The target, a DUF721 domain-containing protein from the Parcubacteria group: MLMKDFDTLGAIIGRGNMKRGLGLQVEAAMVLEYCKELLVKEWPEEIAQQIRPVSVSNKILKLASKNSQLLAEMRFKETDLIEAINLKFGVEHINKIQFILI

The starting binder, a 120-residue nanobody numbered sequentially rather than by an antibody scheme: DVQLVESGGGLVQPGGSLRLSCAASGDISSIRNMGWYRQAPGKQRELVATINKRGIAFYADSVKGRFTISRDNAKNTVYLQMNSLRPEDTAVYYCNAKTGFFRSSSEEYWGQGTLVTVSS

Modelled complex:
Amino acid sequence: MLMKDFDTLGAIIGRGNMKRGLGLQVEAAMVLEYCKELLVKEWPEEIAQQIRPVSVSNKILKLASKNSQLLAEMRFKETDLIEAINLKFGVEHINKIQFILI
Amino acid sequence: DVQLVESGGGLVQPGGSLRLSCAASGDISSIRNMGWYRQAPGKQRELVATINKRGIAFYADSVKGRFTISRDNAKNTVYLQMNSLRPEDTAVYYCNAKTGFFRSSSEEYWGQGTLVTVSS
């Protein structure tokens, strides 16, 4: 019978074996950098740079800005931003964004 | 496709005013942000102002207080009111439109440019 599942499973297990220390090396920095890439799709770079992705912890992404109006506009984009990040890094990698005025 | 057509450029004395217009046509339902960039000879293109569908505007520091961007969604037109013009505002001004959301292909569209010359 066909025995190709073992080869495919071997590749999957290899990536799975990296996940404890290394697969969860989807580090916060990678998510924060990807978030910066996404922001320039919405805003000119000069405006996007006013939003600082600060941290990812407990599935919460923190975005900070001195520009309260810009943060308010980003609140309307929260769901879309979460979905894009989770599409890149895996199901439910983040589930909330905190918008921090600084 | 989206087509952007600028108008309103010209020659003006320092301290004067101009109003630029940019009309969008084509598949305009996907446009989220519109704005103005400018490019002076020998320099890189730089942001002047951007405005979203809700009418919220953001400006480059160099033009704050002097320039005002506005948008007429019914006419799919964006305007740039330029007051207190200075020789350093001399540039080709380009209209820009951004489409798409975070998860989709984003596309940018540019107009042909309109020349603004500020000199005696």

The site was mostly helical. The binder's CDR2 lay against the target's Trp43, Pro44, Ile47 and the stretch from Gln69 to Phe76. CDR1 reached the target's Glu42, while CDR3 placed Phe102 on a patch formed by the target's Leu38, Glu42, Lys77, Asp80 and Leu81. All structures and binding effects here are presumably reasonable computed guesses, and none was measured. Each step modified the best design so far, called the reference.

The first step changed the binder's arginine 32 to asparagine and phenylalanine 101 to tryptophan. Arg32 had no steady contact, and Phe101 only grazed the target's Asp80. The predicted takeaway was that binding improved, and this became the reference. Asn32 hydrogen-bonded to the target's Glu42, and Trp101 took over the Leu38/Leu81 patch from Phe102. The binder's Gly100 also gained a backbone hydrogen bond to the target's Lys41. Either substitution could have contributed.

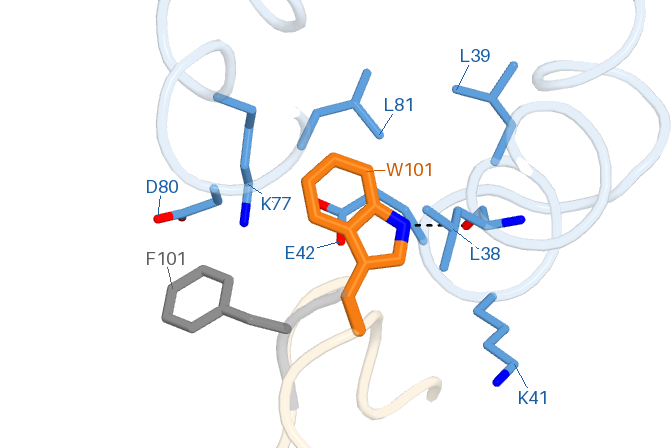
Phenylalanine 101 to tryptophan near the target's Leu38, Lys77 and Leu81, with the old side chain gray, the new one orange and the target's residues blue. Dashes in these pictures mark polar contacts in a single prediction; only those that persist from model to model count as bonds in the text.

Next, phenylalanine 58 went to isoleucine and glycine 100 to serine. Phe58 had rested on the target's Trp43, Ile47, Gln69 and Leu70, while Gly100 made the new backbone bond. Upon these substitutions, the complex was predicted to form far less readily. No reliable pose emerged, though a branched side chain may fit that largely hydrophobic surface less well than a flat ring.

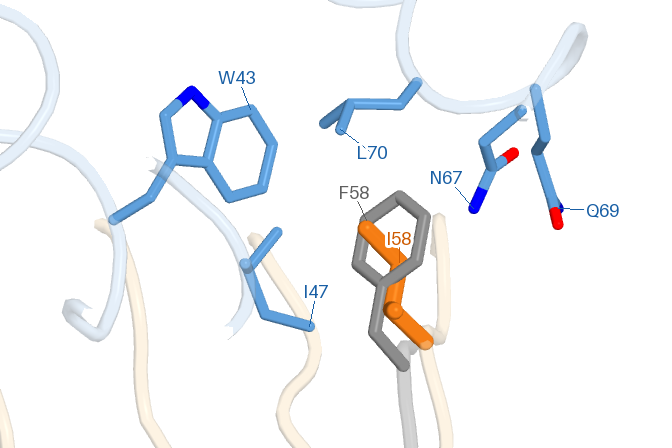
Phenylalanine 58 to isoleucine beside the target's Trp43, Ile47 and Leu70.

The third step changed asparagine 52 to histidine and phenylalanine 58 to histidine. Asn52 had hydrogen-bonded to the target's Glu73, near the surface under Phe58. Introduced into the reference, the pair produced a large predicted loss in binding. The binder could not be placed confidently. A disrupted hydrogen bond or a polar ring on hydrophobic surface could be responsible.

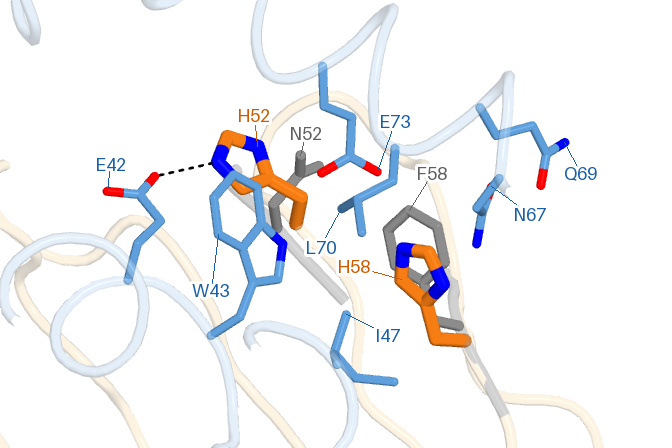
Histidines replacing Asn52 and Phe58 near the target's Trp43, Leu70 and Glu73.

Then came asparagine 33 to tyrosine and tryptophan 101 to leucine. Asn33 had bonded to the target's Glu42 backbone and touched Trp43, while Trp101 covered the Leu38/Leu81 patch. Modelled binding deteriorated sharply. Tyr33 bonded to the target's Trp43 backbone instead, Leu101 hardly reached the target, and Gly100 lost its bond. The bulky tyrosine may have disturbed the close fit there.

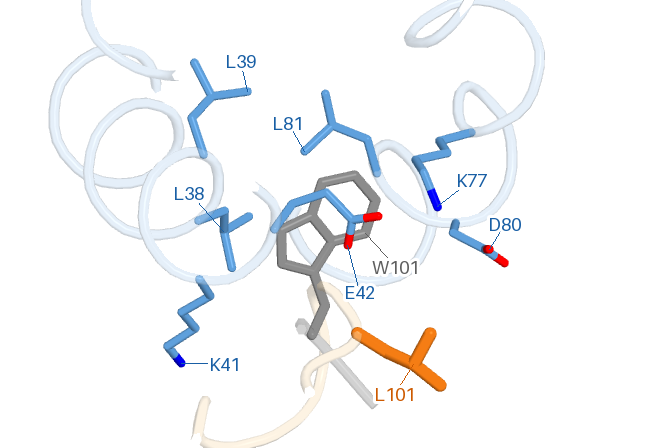
Tryptophan 101 to leucine near the target's Leu38, Glu42 and Leu81.

The fifth step paired isoleucine 56 to valine with tryptophan 101 to glycine. Ile56 had lain against the target's Gln69 and Glu73, and Trp101 on its patch. The complex was expected to form about as readily, and the reference stayed. Val56 kept both contacts. Gly101 offered almost nothing, but neighboring Phe102 gained the target's Leu39, Glu42 and Met74, probably compensating for the missing ring.

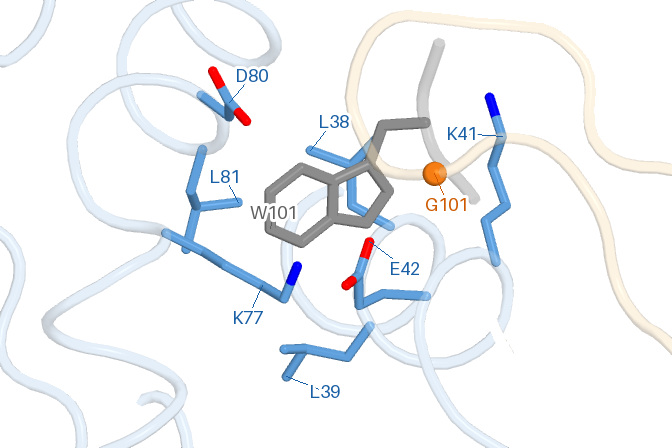
Tryptophan 101 to glycine near the target's Leu38, Leu39 and Leu81.

Arginine 54 to tyrosine was then tried with tryptophan 101 to phenylalanine, again altering the patch's occupant. Arg54 had formed a salt bridge with the target's Glu73 and leaned on Phe76. The substitutions brought a large loss in predicted binding, with no trustworthy pose. Tyrosine carries no positive charge, so losing the salt bridge is a plausible cause.

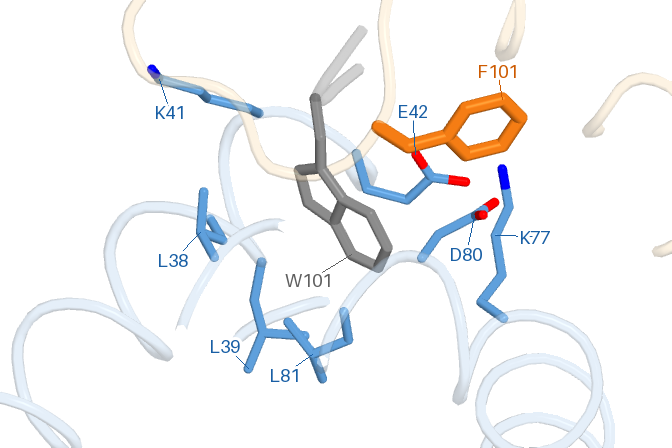
Tryptophan 101 to phenylalanine, laid onto the earlier design's pose, near the target's Leu38 and Leu81.

The seventh step changed phenylalanine 58 to tyrosine and tryptophan 101 to leucine, replacing the rings on the target's Trp43/Leu70 surface and Leu38/Leu81 patch. The computed takeaway was much weaker binding. The pose was too uncertain to read, but tyrosine's hydroxyl may have lacked room or a partner.

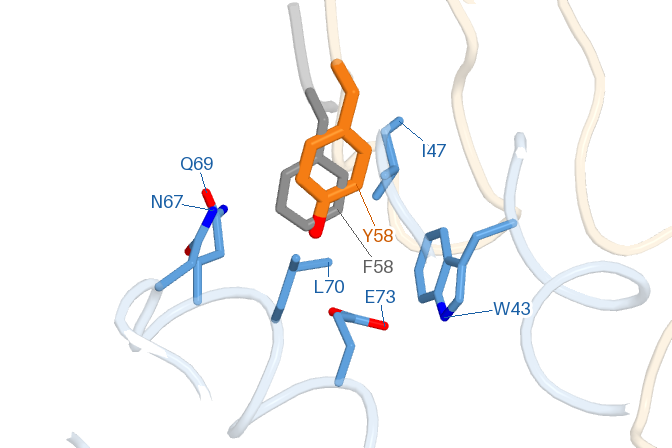
Phenylalanine 58 to tyrosine beside the target's Trp43, Gln69 and Leu70.

Next were tryptophan 101 to phenylalanine and phenylalanine 102 to glutamine. Trp101 held the patch, while Phe102 had no steady contact. Upon this change, the complex was predicted to form more readily, and the design became the reference. Phe101 kept all the tryptophan's partners except the target's Lys41, and Gln102 touched the target's Asp80. One ring apparently sufficed, with a polar neighbor suiting the charged rim. This also pointed to Tyr54 as the likelier problem in the sixth step.

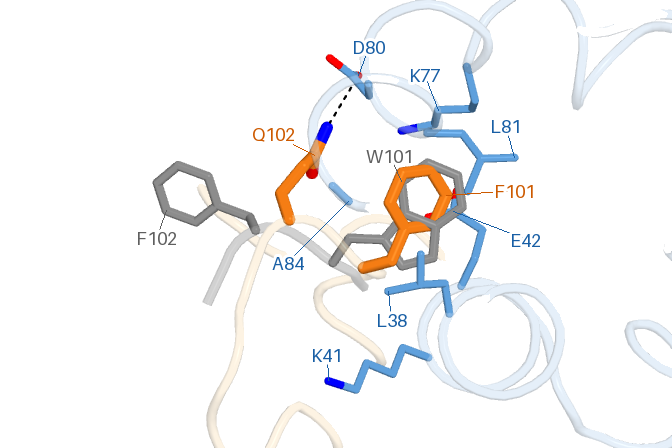
Tryptophan 101 to phenylalanine and phenylalanine 102 to glutamine near the target's Leu38, Asp80 and Leu81.

The ninth step changed phenylalanine 101 to glycine, at the patch, and glutamine 102 to phenylalanine, beside the target's Asp80. In the new reference, these produced a loss in modelled binding. Phe102 covered the patch broadly, but the binder's Gly100 lost its backbone bond, Asn33 left the target's Trp43, and Lys98 left Pro44. Filling the patch from position 102 seemingly cost contacts nearby.

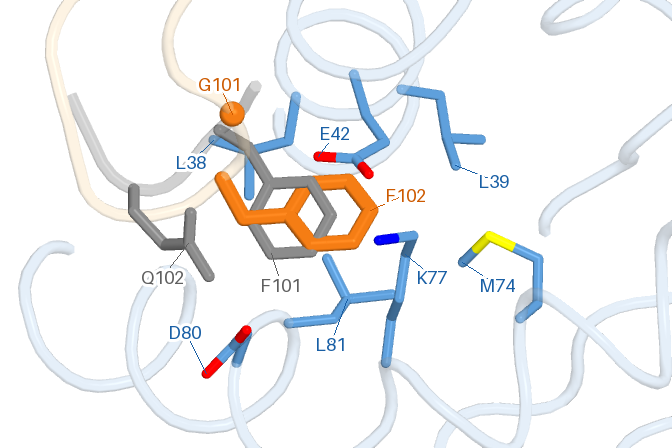
Phenylalanine 101 to glycine and glutamine 102 to phenylalanine near the target's Leu38, Met74 and Leu81.

Phenylalanine 101 to leucine followed, with arginine 103 to histidine. Phe101 occupied the patch, whereas Arg103 had no lasting contact. Predicted binding held steady, leaving the reference unchanged. Leu101 touched the target's Leu38, Glu42 and Leu81 and made a backbone hydrogen bond to Glu42, while His103 stayed free. An aliphatic side chain could evidently serve here, at least beside Gln102.

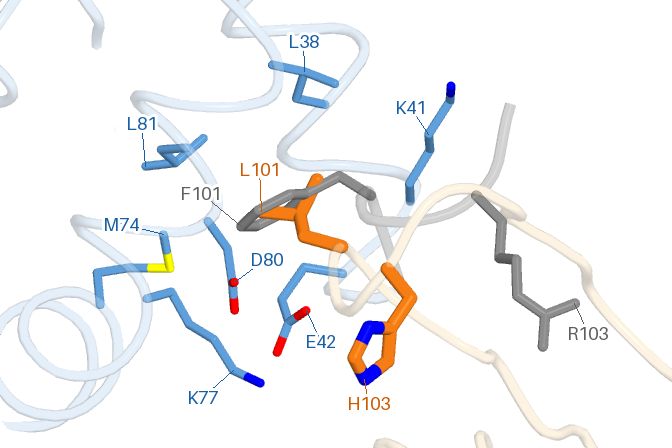
Phenylalanine 101 to leucine and arginine 103 to histidine near the target's Leu38, Glu42 and Leu81.

The eleventh step changed lysine 98 to leucine and threonine 99 to serine. Lys98 had bonded to the target's Val40 backbone and rested on Trp43 and Pro44, while Thr99 had no steady partner. The modelled complex formed about as readily, so the reference was kept. Leu98 retained the packing without the bond, suggesting that lysine's hydrocarbon stem mattered more than its charged tip.

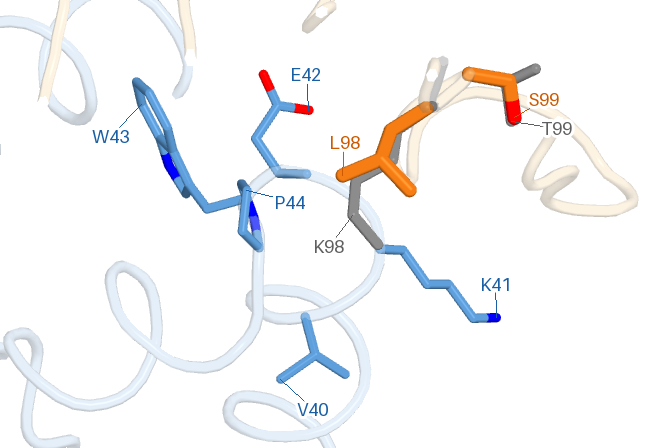
Lysine 98 to leucine and threonine 99 to serine near the target's Val40, Trp43 and Pro44.

Then asparagine 33 went to lysine and lysine 98 to valine. Both original residues had touched the target's Trp43 and bonded to nearby backbone. Together the substitutions produced a steep loss in expected binding, and no dependable pose. Lysine may have been too long for position 33, or valine too short for 98.

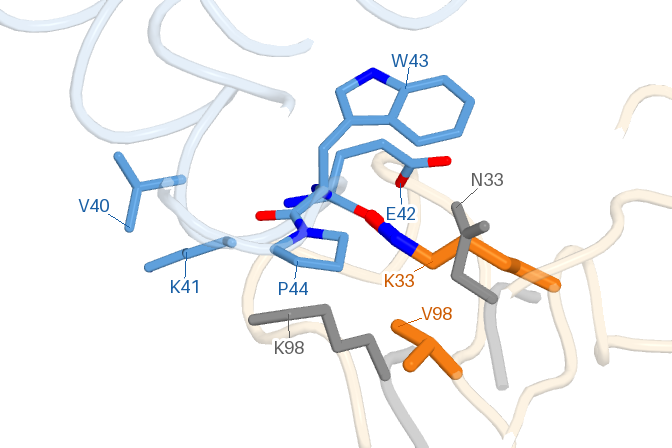
Asparagine 33 to lysine and lysine 98 to valine near the target's Glu42, Trp43 and Pro44.

The thirteenth step combined glycine 100 to valine with arginine 103 to leucine. Gly100 had bonded to the target's Lys41 backbone, and Arg103 was unengaged. The prediction was that binding held steady, and the reference remained. Val100 traded the bond for packing on the target's Glu42, and Leu103 brushed Lys41. Glycine therefore seemed dispensable, casting more suspicion on Ile58 in the second step.

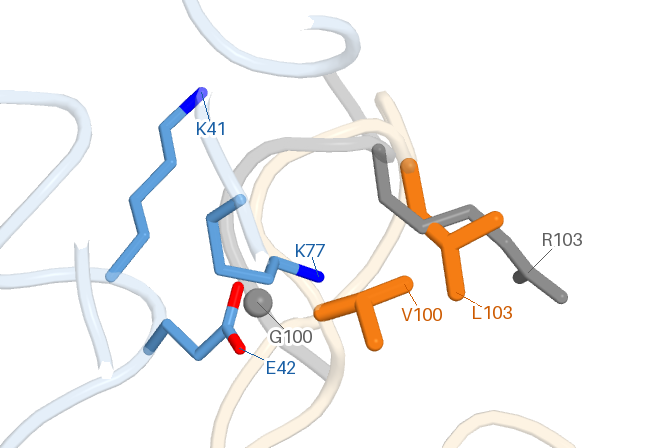
Glycine 100 to valine and arginine 103 to leucine near the target's Lys41 and Glu42.

Asparagine 33 to arginine came next, with serine 104 to glutamine. Asn33 had contacted the target's Glu42 backbone and Trp43, while Ser104 had no steady contact. The complex was computed to form much less readily. Gln104 stayed free and Arg33 kept the bond, but it spread onto the target's Pro44 as the binder's Lys98 lost Trp43 and Pro44. Framework Leu47 also lost a backbone hydrogen bond to the target's Glu46. Crowding at position 33 would fit all three larger replacements.

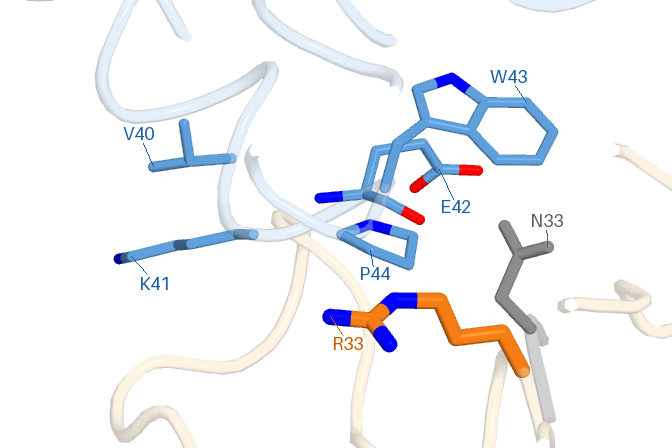
Asparagine 33 to arginine beside the target's Glu42, Trp43 and Pro44.

The fifteenth step changed phenylalanine 58 to tryptophan and lysine 98 to tyrosine, two residues that had both touched the target's Trp43. Introduced into the reference, they caused a large predicted loss in binding. Trp58 exchanged the target's Gln69 for Glu73, Tyr98 lay along the target's Lys41 to Pro44 without the Val40 bond, and Leu47 lost its bond. Contacts remained plentiful and explained little, although the larger rings may have shifted the binder.

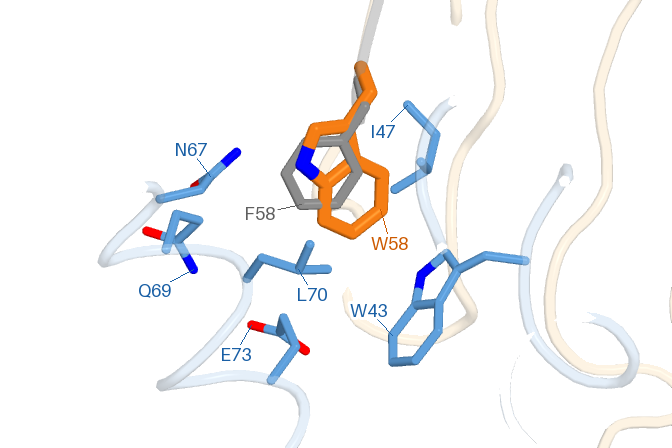
Phenylalanine 58 to tryptophan near the target's Trp43, Leu70 and Glu73.

Isoleucine 56 to valine was then paired with phenylalanine 58 to serine. Both original residues had touched the target's Gln69, with Phe58 also covering Trp43, Ile47 and Leu70. Modelled binding deteriorated greatly. Val56 kept its contacts, but Ser58 reached only the target's Ile47, and Leu47 again lost its bond. Since valine had been tolerated earlier, the missing ring was the probable cause.

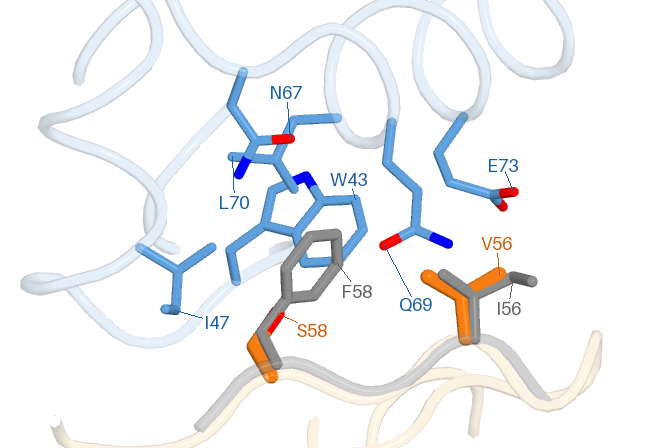
Isoleucine 56 to valine and phenylalanine 58 to serine near the target's Trp43, Ile47 and Gln69.

The best design overall came from the eighth step. It was predicted to bind far better than the start, with a confidently modelled interface. Position 101 had returned to phenylalanine, so the net substitutions were arginine 32 to asparagine and phenylalanine 102 to glutamine.

The final sequence: DVQLVESGGGLVQPGGSLRLSCAASGDISSINNMGWYRQAPGKQRELVATINKRGIAFYADSVKGRFTISRDNAKNTVYLQMNSLRPEDTAVYYCNAKTGFQRSSSEEYWGQGTLVTVSS

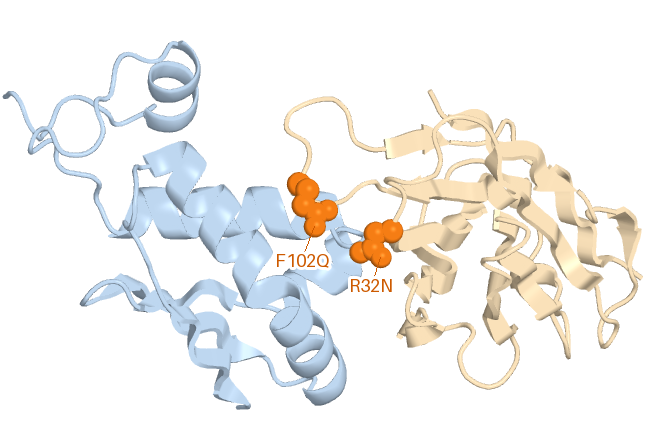
The final complex, with the target pale blue, the binder pale orange and side chains that differ from the start as orange spheres.

For this target, the predictions favored two hydrophobic anchors on the binder. One was Phe58 on the target's Trp43, Ile47 and Leu70. The other was phenylalanine or leucine at 101 on the target's Leu38/Leu81 patch, with polar Gln102 beside it. Between them, the predictions favored compact asparagines at binder positions 32 and 33 against the target's Glu42, lysine or leucine at 98 over its Trp43 and Pro44, and Asn52 and positively charged Arg54 facing its Glu73. Binder positions 56, 99, 100 and 103 allowed some variation. The changes to avoid were replacing Phe58, enlarging residue 33 and removing the Arg54 salt bridge, although each of these is an inference from paired substitutions.